Refining a minibinder against an SbsA Ig-like domain-containing protein

The target is an SbsA Ig-like domain-containing protein from Cystobacterineae, possibly just one domain of the full protein. Its binding site consists mostly of loops, with a few helical residues, and mixes charged, polar and hydrophobic side chains.

Target sequence: MRRLLWVGLLGCAGCLEPGDPFLSAADTKPPEVVSTEPGPGGTVSARGTVQILFSERMETRTLRPGIAVFEGRVEVPLTVTAPPELEGEDGVERGDVPSTITVSAEAGSFTPGTAYTLVLRTLLTDSQGNPLAQEVRVPFRTEP

Starting sequence of the 64-residue minibinder: DLRGYKYQVKTLEFAYENNEEYLRQIPGLGPQYFKTLKEAKKEKAKIEKKYPYALVFLRRLPPQ

Computed backbone of the complex, before any changes:
């Protein structure tokens, strides 16, 4: 299915975006969620953290609006911590290395023995300006 | 013809549409290309001053 859509776009000369001369370059890759701790259906201490490993560095200003944790339909206020930006000697941000984002309840603790859903939205953007291709939802629980 | 260009500066702003938050190009401010890092950094700084609410990405272009 996706391959048919790409063929159709490539075969239509009038469908190309005129504002980016590098449209044919496949070097602009979306970031990926490599893993989470806890993983799907996993358990963490209520006073613990949720860790998200992305395939590359993420734009810090998209983290707060792009990451949510829900108890049912109620969003939990979060503290989101990113590693410091890495800057190469030339002053260009090193965006090509995996990075871990740490999430905890802003109140200092989640509710014990409780089911939550981590939601990683497509607003989440790497340091190159490429958004997450698909929303990721990770169910988890806290220990009693 | 972008032969010799090595750097891109790309500017995005937050937008809301159809109950979805996303990043979009600022009207009239598409991707910009530079042969040197110095030129790219100068433009990045200029854009950040003019549009402090925007995200300005500076990246090295892949080899041609």
């Amino acid at each position: 299915m996706r391959r048919l859509l790409w063929v159709g776009l490539l075969g239509c000369a009038g469908c190309l975006e005129p504002g980016d001369p590098f449209l044919s370059a496949a070097d602009t890759k979306p970031p990926e969620v490599v893993s989470t701790e806890p993983g799907p259906g996993g358990t963490v201490s209520a006073r613990g953290t949720v860790q998200i490993l992305f395939s590359e560095r993420m734009e810090t200003r998209t983290l707060r609006p792009g990451i949510a944790v829900f108890e049912g339909r109620v969003e939990v206020p979060l503290t989101v911590t990113a590693p410091p930006e890495l800057e190469g000697e030339d002053g260009v941000e090193r965006g090509d290395v995996p990075s871990t984002i740490t999430v905890s309840a802003e109140a200092g603790s989640f509710t014990p023995g409780t089911a939550y859903t981590l939601v990683l939205r497509t607003l989440l953007t790497d340091s190159q300006g490429n958004p997450l291709a698909q929303e990721v939802r990770v169910p988890f629980r806290t220990e009693p | 013809d972008l032969r010799g260009y090595k750097y891109q500066v790309k500017t995005l702003e937050f937008a809301y549409e159809n109950n979805e938050e996303y990043l979009r190009q600022i009207p009239g401010l598409g991707p910009q290309y530079f042969k040197t890092l110095k030129e790219a950094k100068k433009e990045k700084a200029k854009i950040e001053k003019k549009y402090p609410y925007a995200l300005v990405f500076l990246r090295r272009l892949p080899p041609q």

All structures and binding effects described here are computed, not measured. Each mutant is built on the best design so far, called the current lead, and compared with it. Residues belong to the binder unless they are identified as the target's.

The first mutant, F14V/E20Y/Y53E, has far lower predicted affinity than the starting design. In that design, F14 on strand 1 rests against target L123, E20 on strand 2 grazes target T122, and the loop residue Y53 has no lasting contact with the target. The mutant cannot be placed reliably, so its contacts are unknown. Valine may be too short to cover the leucine as phenylalanine does, although either of the other mutations could contribute. The starting design remains the current lead.

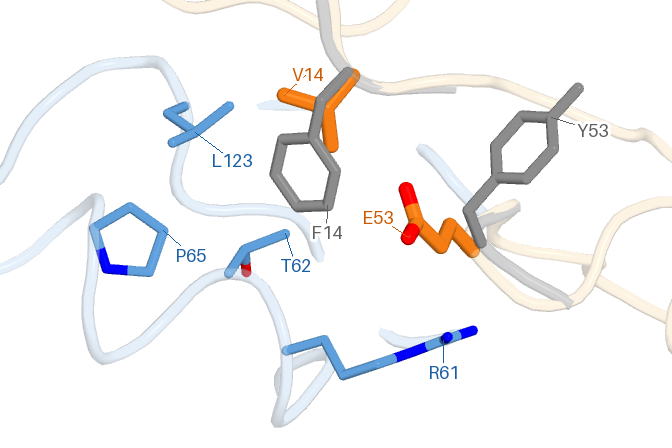
F14V and Y53E overlaid on the earlier pose near target R61, T62, P65 and L123, with old side chains in gray, new ones in orange and target residues in blue. These views use one predicted model apiece and draw its polar contacts as dashes; the description keeps to bonds found in a majority of the models.

With F57N/L61I applied, binding is predicted to be reduced. F57 on strand 4 lies across target E59, T125, S127, Q128 and G129, while the loop residue L61 meets target F22. An aromatic ring can pack well against backbone and the carbon atoms of polar side chains, and the smaller asparagine probably covers such a surface poorly. No dependable pose is available to check this, and the mutant is dropped.

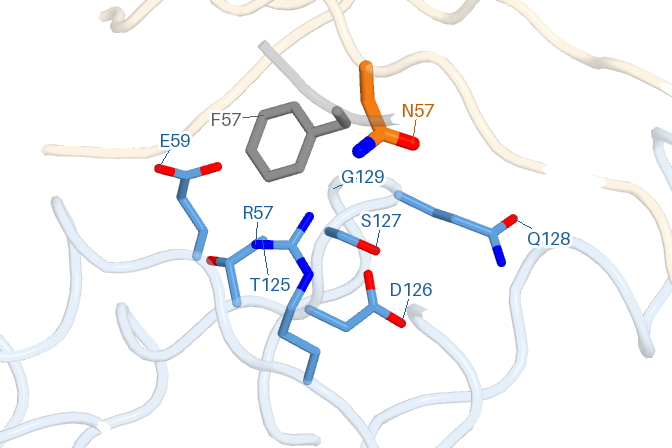
F57N beside target E59, T125, S127, Q128 and G129.

With F14E/L37V/L61P, predicted binding weakens. Each mutation alters a packing residue: F14 against target L123, L37 on the helix against target D90 and V92, and L61 against target F22. The new binding geometry is uncertain. A charge beside a leucine, a beta-branched residue in a helix and a backbone-restricting proline are all plausible costs, and the current lead is kept.

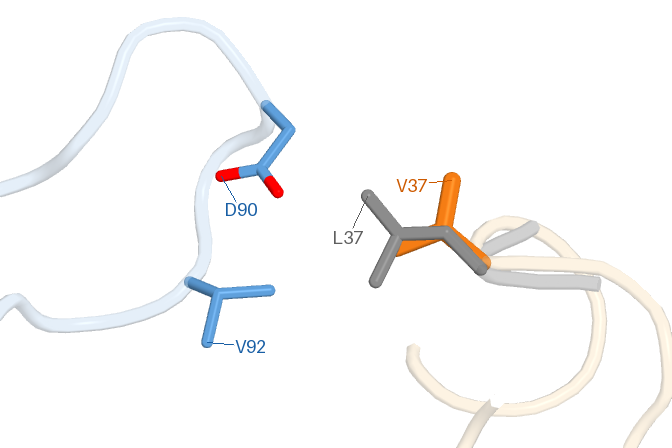
L37V overlaid on the earlier pose, next to target D90 and V92.

The E21P/P62E mutant is computed to be largely inconsequential. The binder shifts, but proline at position 21 on strand 2 packs against target L123, as glutamate does in the current lead. This suggests that the contact needs no charge. In the terminal loop, position 62 trades a glancing touch of target D27 for one of target A25. Neither mutation is carried forward.

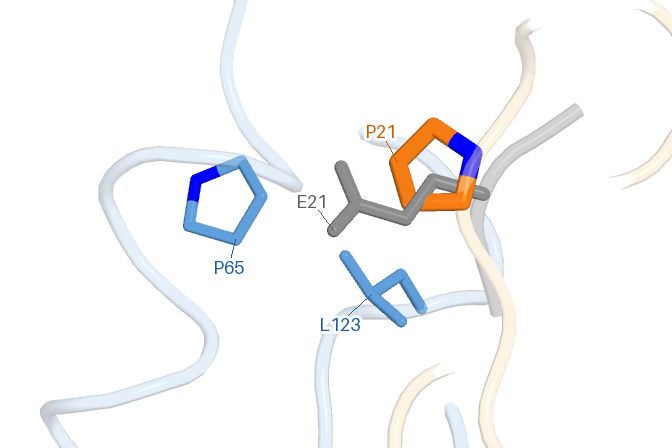
E21P near target P65 and L123, with the old binder overlaid on the new pose.

With Q8R/Y33M/R59F, the binder's modelled hold on the target tightens. On strand 1, Q8 has no stable partner, whereas R8 forms salt bridges with target D20 and D27. On strand 3, the flexible M33 settles against target F22, which tyrosine only brushes. On strand 4, F59 gives up the arginine's salt bridge to target D27 but still packs against target Q128.

Elsewhere, K10 moves its hydrogen bond from the backbone of target G129 to that of target Q128, and P31 reaches target E17. The gain may combine new charge pairing with added hydrophobic packing, but it cannot be assigned to one mutation. This mutant becomes the current lead.

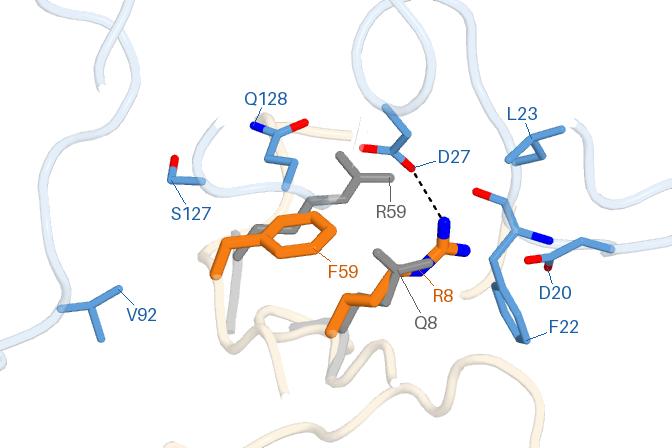
R59F and Q8R among target D20, F22, D27 and Q128.

E21L/L37A is predicted to strengthen binding. L21 keeps the contact with target L123 and offers it a hydrophobic partner. A37 loses the leucine's packing against target V92 and only skims that loop, while K41, a helical turn away, gains a hydrogen bond to the backbone of target D90 and packs against target G91. The smaller residue may let the helix and loop fit together differently. The contacts of binder L23 with target L123 and of P31 with target E17 lapse. Both mutations join the current lead.

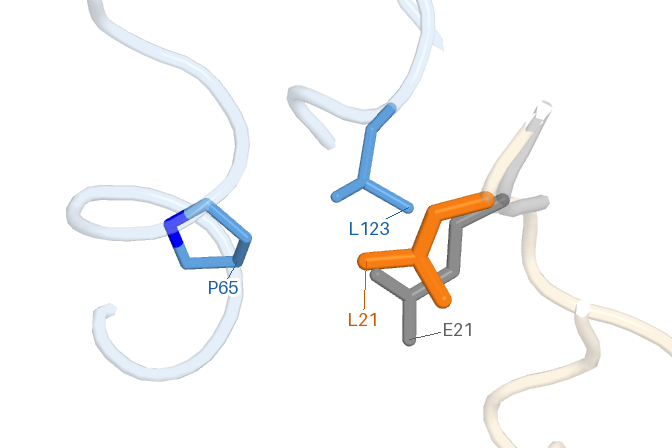
E21L beside target P65 and L123.

The R8E/L21A/K42A mutant has higher predicted affinity than the current lead. Position 8 exchanges a salt bridge with target D20 for a hydrogen bond to target S24, and A21 still reaches target L123. Position 42 on the helix has no steady target contact before or after.

The binder also repositions. Binder L23 returns to target L123, F59 gains target A26, and R60 packs against target V92. In exchange, binder L23 and F57 leave target T125, and M33 leaves target F22. The benefit may lie in this overall fit, which would explain why a salt bridge can be given up. All three mutations are carried forward.

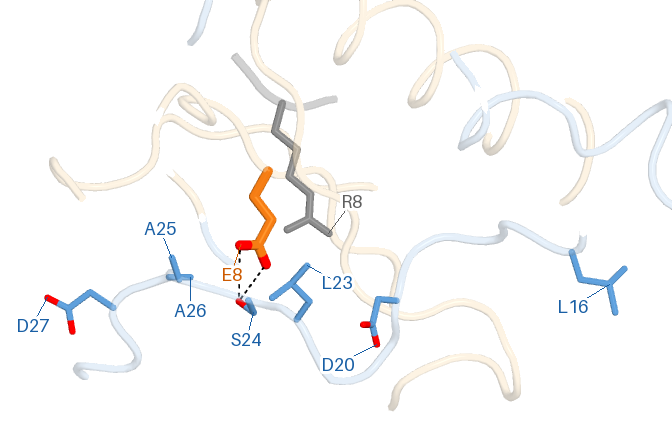
R8E with target D20, S24, A25, A26 and D27.

With K10G/G30S applied, binding is expected to be reduced. K10 on strand 1 hydrogen bonds to the backbone of target Q128, whereas G10 holds no contact in the shifted pose. Loop position 30 loses its faint touch of target G19. The missing hydrogen bond is a likely cost, and glycine also tends to destabilize strands. The current lead stands.

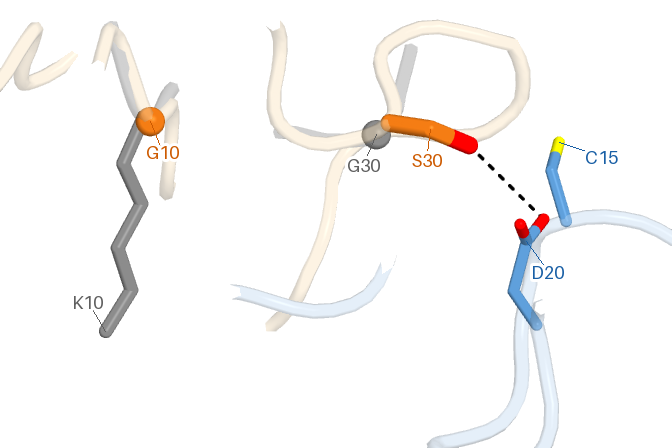
G30S and K10G with target C15 and D20, the old binder overlaid on the new pose.

With A21E/A42K/F59R, predicted binding weakens sharply. E21 still meets target L123 and K42 remains unengaged, but R59 keeps only target Q128, losing target A26. As the binder moves, binder L23 and F57 regain target T125, while E8 loses its hydrogen bond to target S24, F14 leaves target P65 and L61 leaves target A25. All three mutations restore starting residues, yet the original salt bridge from R59 to target D27 does not return, a reminder that contacts depend on their surroundings. The mutant is discarded.

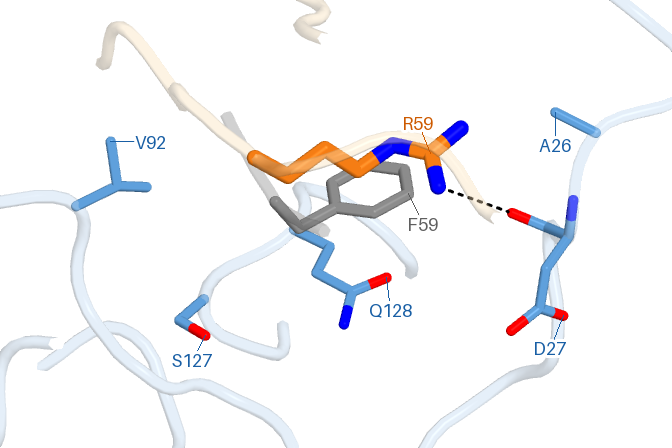
F59R among target A26, D27, V92, S127 and Q128.

For L2E/Q32L, the computed verdict is essentially neutral. Loop position 2 loses marginal contacts with target L23 and A25, and position 32 on strand 3 moves from target G19 to target P18 as the pose shifts. Exchanging one packing partner for its neighbor seems to offer little, and the current lead is unchanged.

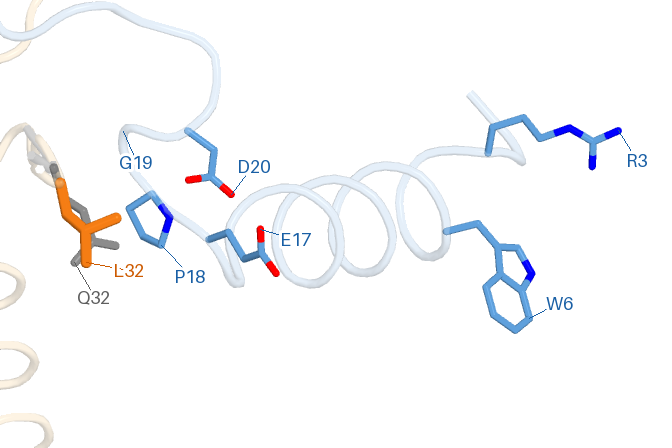
Q32L near target E17, P18, G19 and D20.

With Y7W/F57L, the modelled hold on the target loosens. On strand 1, W7 keeps the packing against target D90 and V92 and adds target E89, but it lacks the tyrosine's hydrogen bond to target D90. L57 retains target E59 and Q128 while losing target S127 and G129.

In the altered pose, E8 bonds to the backbone of target A25 and A26, and F14 moves from target P65 to target R61. K41 stops packing against target G91, and R60 loses its salt bridge with target D90. The new contacts apparently cannot offset the losses around that aspartate and beneath position 57, so the mutant is set aside.

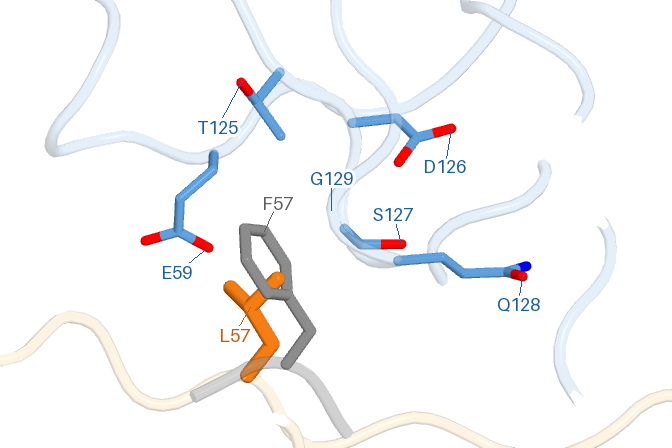
F57L against target E59, T125, S127, Q128 and G129.

M33F/E43D/F59Q is predicted to weaken binding greatly. M33 rests against target L23 in the current lead, but the more rigid F33 finds no steady partner. Q59 keeps target Q128 and loses target A26 as the binder shifts, while position 43 on the helix stays out of contact. Lost hydrophobic packing along this target loop is a reasonable explanation. None of the mutations is kept.

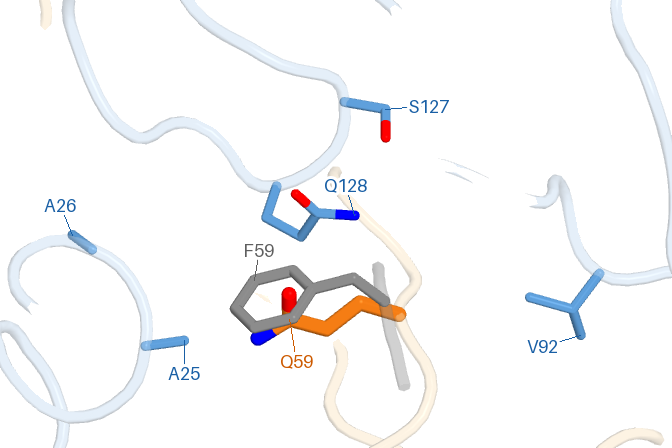
F59Q with target A25, A26, V92, S127 and Q128.

The P31I/Q32N/L55Q mutant has much lower predicted affinity. In the current lead, the loop residue P31 sits against target P21, Q32 against target G19, and L55 on strand 4 against target R61. Removing proline may relax the loop, and glutamine may suit the arginine's carbon chain less well than leucine does. Without a trustworthy pose these ideas remain conjecture, and the current lead stays.

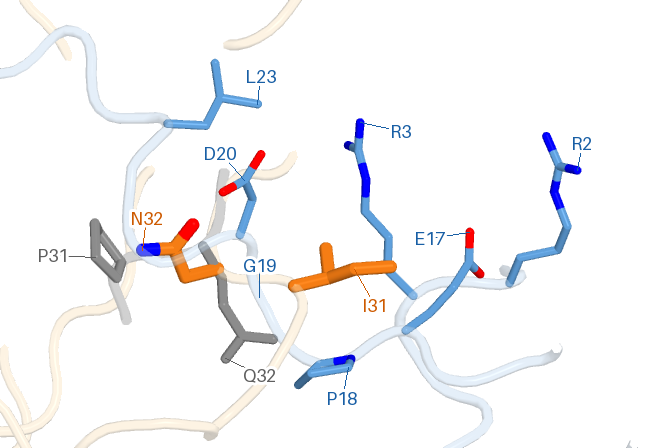
Q32N and P31I overlaid on the earlier pose, near target E17, P18, G19, D20 and L23.

With L2A/Q25H/F57G applied, binding is expected to be severely reduced. The loop residues L2 and Q25 have little or no target contact to lose, whereas F57 covers target E59, S127, Q128 and G129. The mutant has no well-defined placement. Removing the ring and leaving a flexible glycine in the strand is the likeliest cause, though it is not tested alone. The mutant is rejected.

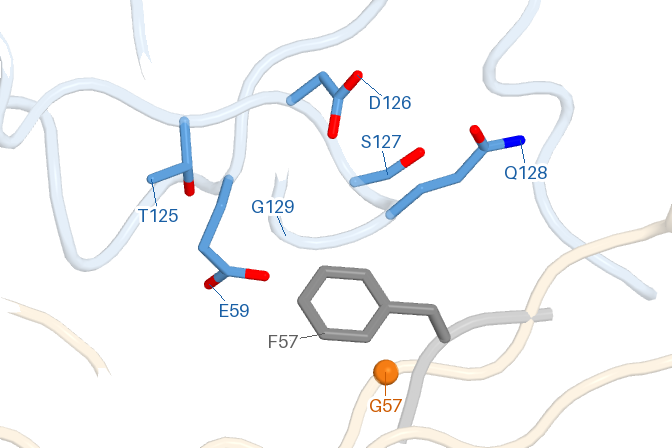
F57G beside target E59, S127, Q128 and G129.

With L23V/E48N/F59Y, computed binding weakens. On strand 2, the shorter V23 only grazes target L123 and T125, where leucine packs against target L123. N48 on the helix loses a slight touch of target R61. Y59 keeps target Q128 but not target A26, suggesting that even an added hydroxyl fits poorly here. New packing of L12 against target G129 and F14 against target T62 evidently does not compensate, and the current lead is retained.

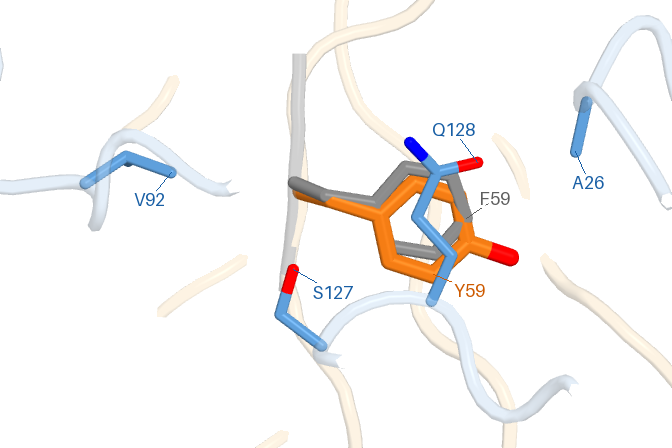
F59Y among target A26, V92, S127 and Q128.

For P31M/R60Q/Q64W, the predicted verdict is strongly detrimental. R60 on strand 4 forms a salt bridge with target D90, hydrogen bonds to the backbone of target V92 and packs against that valine. The shorter, neutral Q60 merely brushes this loop, which is probably a major loss. M31 moves from target P21 to target F22 and L23, and W64 firms up a light contact with target A25, but the pose shifts and binder L23 leaves target L123. These mutations are not adopted.

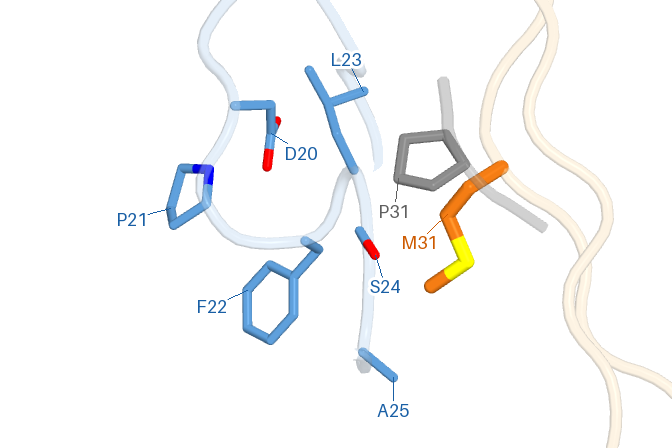
P31M near target P21, F22 and L23.

The best design overall is the lead produced by R8E/L21A/K42A. Relative to the start it carries Q8E/E21A/Y33M/L37A/K42A/R59F, and it is predicted to bind far better, with a confidently modelled interface.

Final sequence: DLRGYKYEVKTLEFAYENNEAYLRQIPGLGPQMFKTAKEAKAEKAKIEKKYPYALVFLFRLPPQ

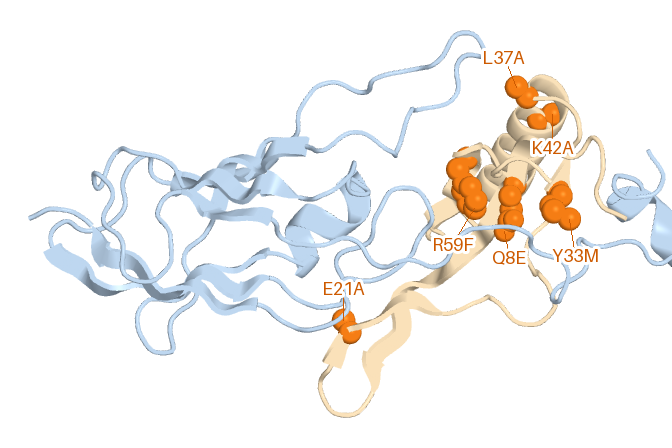
The whole final complex, with the target in pale blue, the binder in pale orange and side chains that differ from the start as orange spheres.

The predictions favor an interface built around strand 4, although every mutant combines mutations, so preferences at single positions are inferences. Phenylalanine suits position 57, over target E59 and S127 to G129, and position 59, between target A26 and Q128. Beside them, L55 and the backbone of V56 engage target R61, and L58 meets target V92. The target loop from D90 to V92 appears to want partners that both pack and donate hydrogen bonds: tyrosine at 7, lysine at 41 and arginine at 60, with a small alanine accepted at 37.

Around target L123, the predictions favor hydrophobic coverage from binder F14 and L23, while alanine suffices at 21. E8 and K10 supply hydrogen bonds to target S24 and the backbone of target Q128, and P31 and M33 pack against target P21 and L23. The same predictions argue against shrinking positions 14, 23 or 57, making 55 or 59 more polar, and removing the long basic side chains at 10 and 60.